Reshaping a minibinder for an Omp19 domain protein

The target is an alkaline proteinase inhibitor/outer membrane lipoprotein Omp19 domain-containing protein from Devosiaceae, possibly just one domain of it: MKALLTPMLLCAAMGAAHAAPAQDQTAGLAGEYDLWEDFEGGRVCALTLTDEPTIGGDAAEGDEACIAQLGLDGDIFAWFTAEDGQLVLADAMRHVLVRFNLTGEGDYYAIRAEAGLENLVLSPR

The starting design is an 82-residue helical minibinder: QSREERREAIAARVDRALARVLRKFGGSRAALEEFLDIVEEDIRQFERENPGSDADDDDDAEDFYYFLLLLREKLRELLRNQ

Predicted structure:
Amino acid sequence: MKALLTPMLLCAAMGAAHAAPAQDQTAGLAGEYDLWEDFEGGRVCALTLTDEPTIGGDAAEGDEACIAQLGLDGDIFAWFTAEDGQLVLADAMRHVLVRFNLTGEGDYYAIRAEAGLENLVLSPR
Amino acid sequence: QSREERREAIAARVDRALARVLRKFGGSRAALEEFLDIVEEDIRQFERENPGSDADDDDDAEDFYYFLLLLREKLRELLRNQ
Repeated sequence: MKALLTPMLLCAAMGAAHAAPAQDQTAGLAGEYDLWEDFEGGRVCALTLTDEPTIGGDAAEGDEACIAQLGLDGDIFAWFTAEDGQLVLADAMRHVLVRFNLTGEGDYYAIRAEAGLENLVLSPR
Repeated sequence: QSREERREAIAARVDRALARVLRKFGGSRAALEEFLDIVEEDIRQFERENPGSDADDDDDAEDFYYFLLLLREKLRELLRNQ
């Protein structure tokens, strides 16, 4: 039996050996975060990364009015970790809204300058 | 936890997911149809990867499959009533 439920069952095909549920891939990262613009006086928006499986990953929800001002091309619906360790926020149609890379300080950082947007930080609260 | 208790928890998760979808897309039949297409493709992918009883050793996979089936049912019902 394929151990398919893992990220690949939810988003892609899954291999077998030790079944690693999708929840294990996100384990330890669920919680309350600040999603904020990386400049003095930038917006700081509340975001919760839940461990509740849904379309595209696990459910993510936050201060919609605040988050709408961050220049994401869609509404945050789900989150997951990619194989390379990036933390990804996606909309309900699985469009990637932003990819974060883990820094040495324990925060997740997204560089958006080439798109003419402020960089974003996702920090555990 | 009994199978019935797990399925009741999954139904509650479906209701929460549907409520979130309706908050974001409830004014757009086209967006809801697109979301339903995504759910249906996830079901097809699961069935391709888990023919027969291939998911029987993995309660999380079985639970998520049930989540998808219920979500599809509720979305179809919603679109019929629009």

The site consists mostly of loops and strands. The target's Ile55, Phe77, Ala92 and Met93 offer nonpolar surface, while Glu52, Glu61, Glu64, Asp75 and Arg94 supply charge. All structures and binding effects here are computed, not measured in a laboratory. Each step mutates the best design so far, called the reference, and is compared with it.

The V39E+D60M mutant shows greatly diminished predicted binding. The binder's Val39 rests against the target's Ile55. Glutamate keeps that contact and adds a salt bridge to Arg94, but a charge may be costly beside a nonpolar side chain. Binder Met60 finds no steady partner, and as the binder shifts, its Phe64 leaves the target's Pro53 and Thr54.

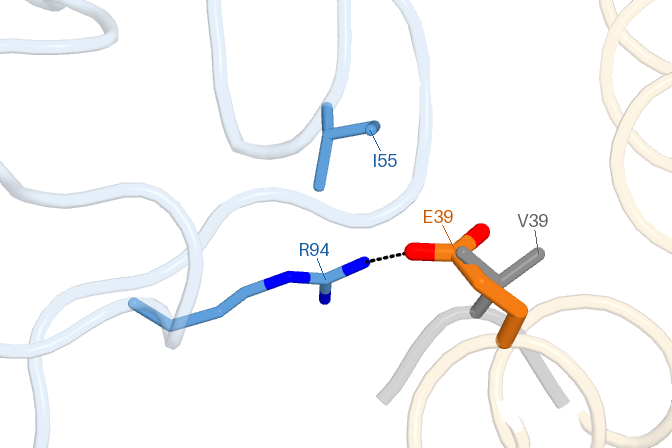
V39E beside the target's Ile55 and Arg94, with the old side chain gray, the new one orange and target residues blue. Each close-up shows one of several predicted models, with close polar atoms joined by dashes; the text counts only contacts that most of the models share.

With R20I+L71H, modelled target engagement is sharply reduced. The binder's Arg20 hydrogen-bonds to the target backbone at Ala60 and Phe77, which isoleucine cannot do, though it touches Asp75 and Phe77. On helix 3, the more polar His71 only grazes the target's Ile55, where leucine sat snugly.

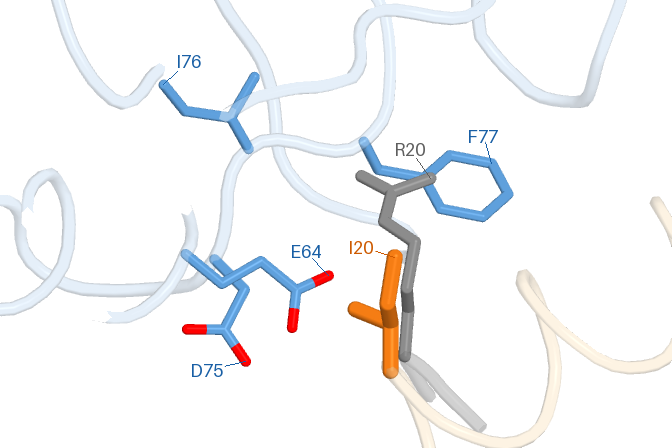
R20I near target Glu64, Asp75, Ile76 and Phe77, with the old binder overlaid on the new pose.

Upon E34I+D58K, the complex is predicted to form less readily. Binder position 34 meets the target's Met93 either way, and loop position 58 has no lasting contact. The binder moves, gaining some contacts but losing its Val21 contact with target Phe77 and its Arg23 salt bridge to target Glu64.

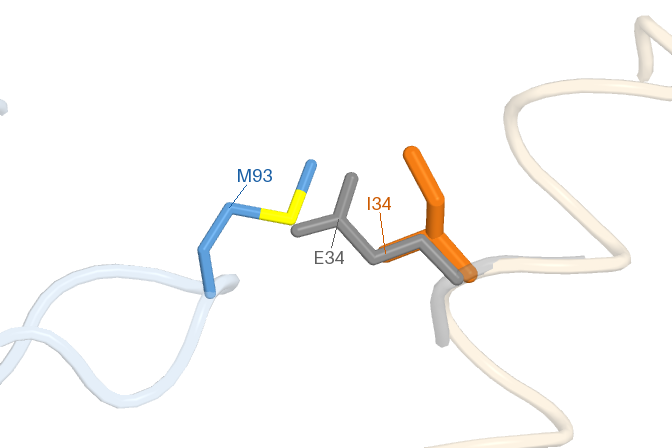
E34I next to target Met93, with the old binder overlaid on the new pose.

There is reason to expect that R20N+I38W makes binding much weaker. The binder's short Asn20 bonds to the target backbone at Asp75 instead of Ala60 and Phe77, while its bulky Trp38 spreads from Met93 to Arg94. Helix 1 resettles, trading old salt bridges for new ones, and its Val21 slips off the target's Phe77.

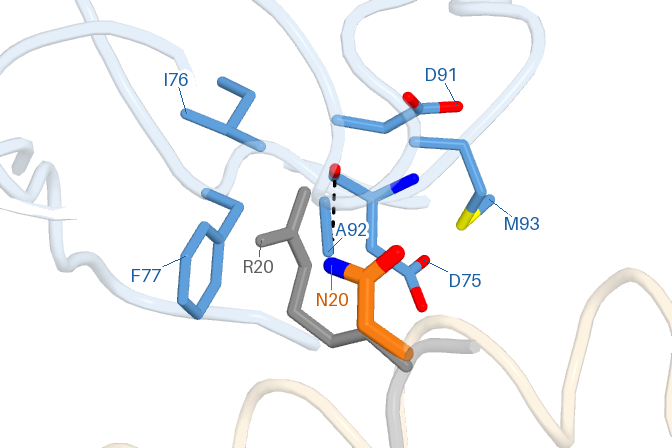
R20N among target Asp75, Phe77, Ala92 and neighbours, with the old binder overlaid on the new pose.

For the D60E+F64L variant, predicted affinity falls steeply. The binder's Phe64 lies against the target's Pro53 and Thr54, whereas leucine ends up by Leu9 in a shifted pose. Binder Glu60 holds nothing steadily, so the missing ring is a plausible cause, though it is not isolated.

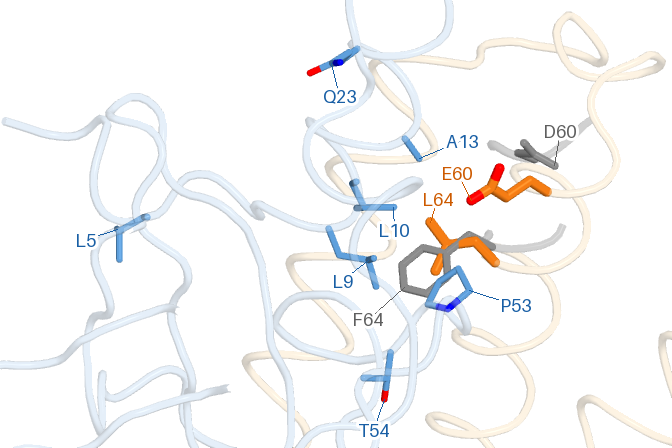
F64L and D60E with target residues including Leu9, Gln23, Pro53 and Thr54.

The D54L+F64Y mutant roughly preserves predicted binding. Despite a shift, the binder's Tyr64 stays on the target's Pro53 and Thr54 and adds a hydrogen bond to the Thr54 backbone, suggesting that an aromatic ring suits this spot. Binder position 54 stays clear of the target. The reference is unchanged.

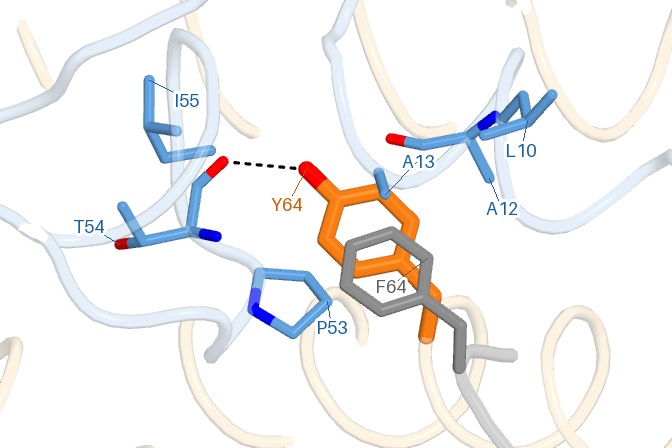
F64Y with target residues including Pro53, Thr54 and Ile55.

With R13F+E34A, computed engagement is reduced. The binder's Phe13 touches the target's Glu52 and Pro53 but cannot make arginine's hydrogen bond to the Pro53 backbone. On helix 2, little Ala34 hardly reaches the target's Met93.

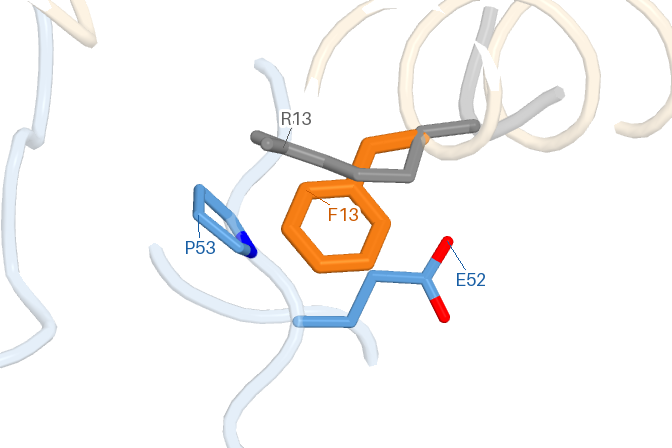
R13F beside the target's Glu52 and Pro53.

Upon R20K+F35D, the complex is predicted to form far less readily, and the binder cannot be placed reliably. Its Phe35 had spanned the target's Ile55, Ala92 and Met93, a greasy patch that probably suits aspartate poorly. The lysine's share cannot be separated here.

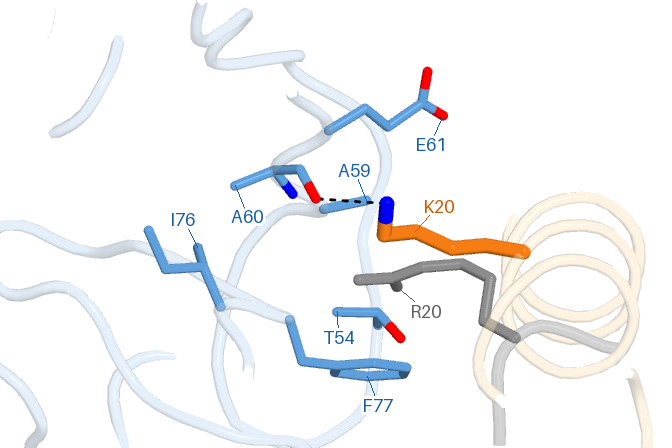
R20K with target residues including Ala60, Glu61 and Phe77.

We can expect R13I+F25V to make binding weaker. The binder's Ile13 touches the target's Met1 and Pro53 but gives up the backbone hydrogen bond. Its Val25 only brushes Met93, where phenylalanine covered both Ala92 and Met93. The binder shifts, and its Arg23 parts from target Glu64.

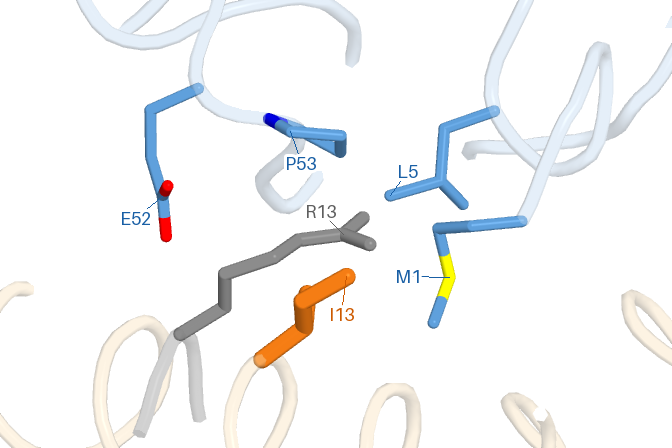
R13I with the target's Met1, Leu5, Glu52 and Pro53.

For E34Q+A61I, predicted affinity rises, and this variant becomes the reference. The binder's Gln34 leans on the target's Met93 as glutamate did, and binder position 61 has no steady contact before or after. The pose moves, but the contacts do not explain the gain. Shedding a negative charge near an acidic target may help.

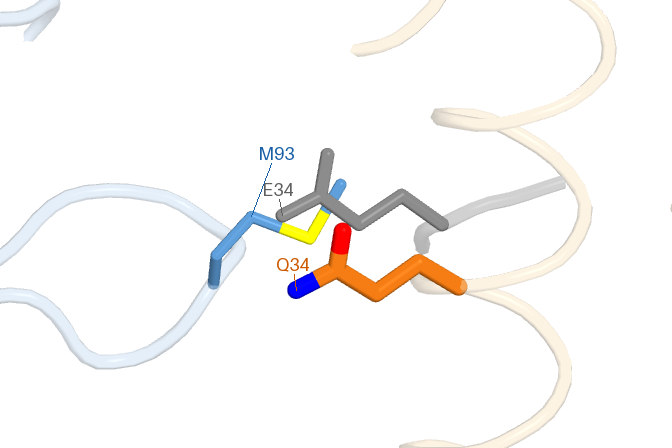
E34Q next to the target's Met93.

The R20K+F35H mutant has severely diminished predicted binding, with no trustworthy placement. The binder's Arg20 had been bonding to the target backbone at Ala60, Ile76 and Phe77. Histidine keeps a ring at binder position 35, but perhaps too small and polar a ring for the patch around target Met93.

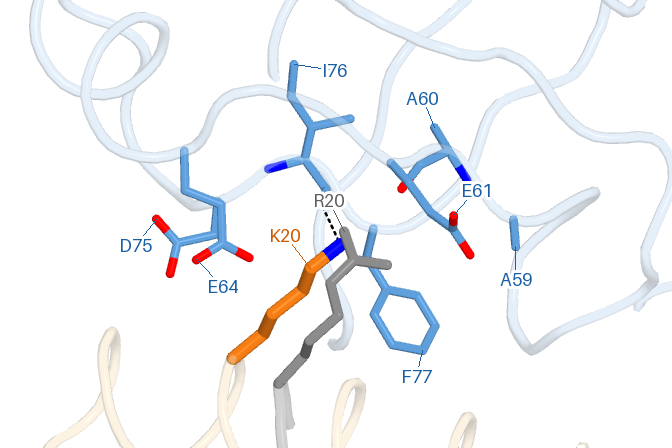
R20K with target residues including Ala60, Glu61, Ile76 and Phe77.

With R20K+I61V, modelled engagement improves, giving a new reference. The binder's Lys20 keeps the Ala60 backbone bond and the Phe77 contact, and adds a salt bridge to the target's Glu61. Binder Val61 makes no steady contact. Since lysine is acceptable here, the two earlier R20K setbacks probably came from replacing the binder's Phe35.

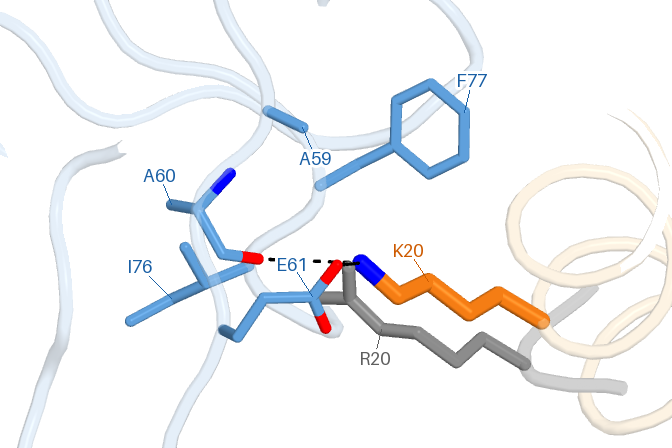
R20K with the target's Ala59, Ala60, Glu61, Ile76 and Phe77.

Upon Q34V+F35Y, the complex is expected to form much less readily. The binder's Val34 still meets the target's Met93, but its Tyr35 loses Ile55, hinting that even an added hydroxyl fits badly. Binder Val21 leaves target Phe77, and the salt bridge with target Glu61 passes from Lys20 to Arg16.

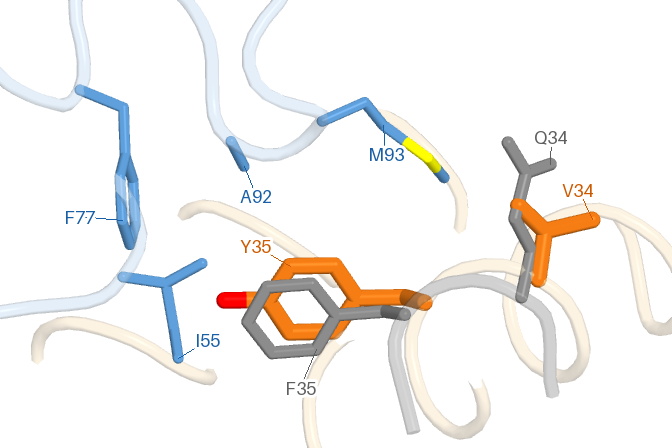
F35Y and Q34V with the target's Ile55, Phe77, Ala92 and Met93.

There is reason to expect that K20R+E49G makes binding far weaker. The binder's Arg20 regains backbone bonds to the target's Ile76 and Phe77 but forfeits the Glu61 salt bridge. Binder position 49 has no steady contact in either form, yet glycine may loosen helix 2, so the cause stays uncertain.

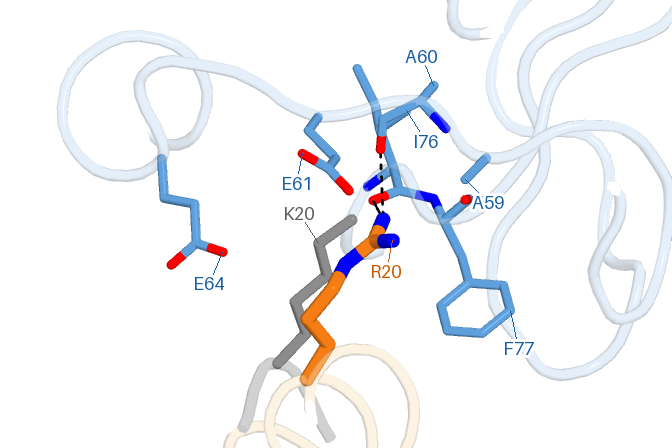
K20R with target residues including Ala60, Glu61, Ile76 and Phe77.

For A17T+K24Q, predicted affinity rises, and both mutations join the reference. The binder's Thr17 sits against the target's Phe77, as alanine did. Its Gln24 keeps lysine's contact with Asp75 and adds a hydrogen bond to the Ile76 backbone. Binder Lys20 and Phe35 gain contacts with Phe77, and Phe25 with Ala92, suggesting a closer fit overall.

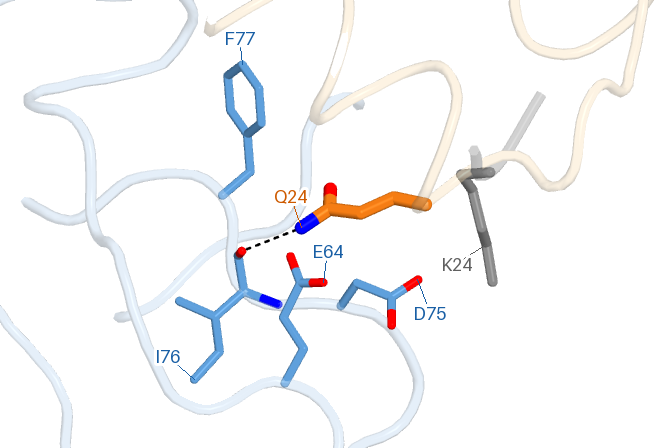
K24Q with the target's Glu64, Asp75, Ile76 and Phe77.

The V39F+V61M mutant shows greatly diminished predicted binding. The binder's Phe39 still touches the target's Ile55, but its bulk may crowd the interface: binder Leu71 loses Ile55, Phe35 loses Phe77, and Gln24 loses its backbone bond. Binder Met61 has no regular partner.

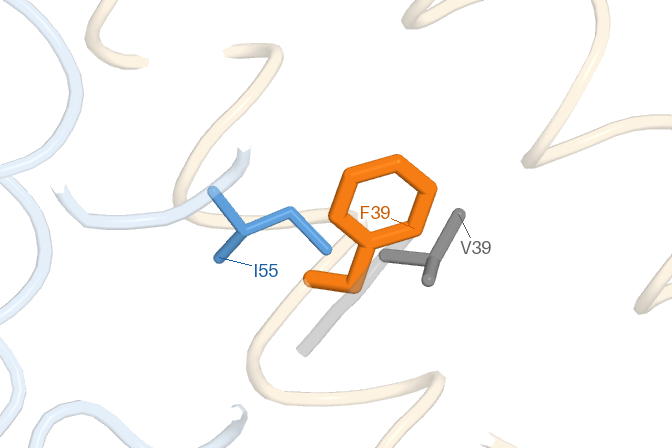
V39F beside the target's Ile55.

The best design overall carries A17T+R20K+K24Q+E34Q+A61V. It is predicted to bind far better than the start, with a confidently modelled interface: QSREERREAIAARVDRTLAKVLRQFGGSRAALEQFLDIVEEDIRQFERENPGSDADDDDDVEDFYYFLLLLREKLRELLRNQ

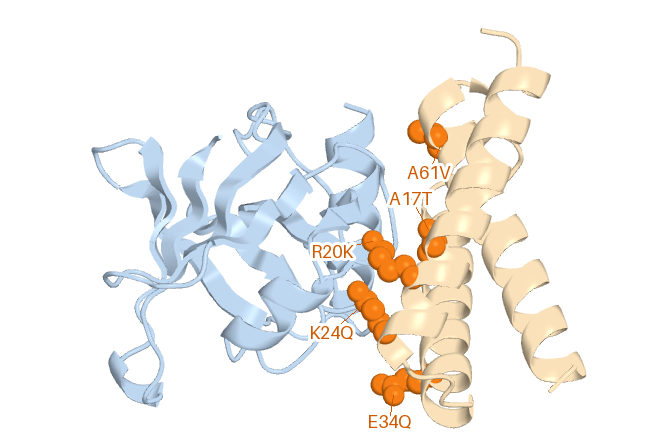
The whole final complex, with the target pale blue, the binder pale orange and side chains that differ from the start as orange spheres.

The predictions favor a nonpolar centre. Phenylalanine at binder position 35 covers the target's Ile55, Phe77, Ala92 and Met93, supported by the binder's Val21, Phe25 and Ile38. Compact Val39 and Leu71 share the target's Ile55, and an aromatic ring at binder position 64, alongside Phe67, covers the target's loop at Pro53 and Thr54.

Around that centre, they favor long polar side chains that reach the target's backbone: Arg13 to Pro53, Lys20 to Ala60 and Phe77, and Gln24 to Ile76. The binder's Arg16, Lys20, Arg23 and Asp42 pair with the target's Glu52, Glu61, Glu64 and Arg94, respectively, and its neutral Gln34 borders Met93.

Because mutations came in pairs, individual effects remain inferences. Still, the predictions argue against polar groups at binder position 35, charge or bulk at 39, smaller side chains at 25 and 64, and side chains at 13 or 20 that are too short or too nonpolar to keep their backbone hydrogen bonds.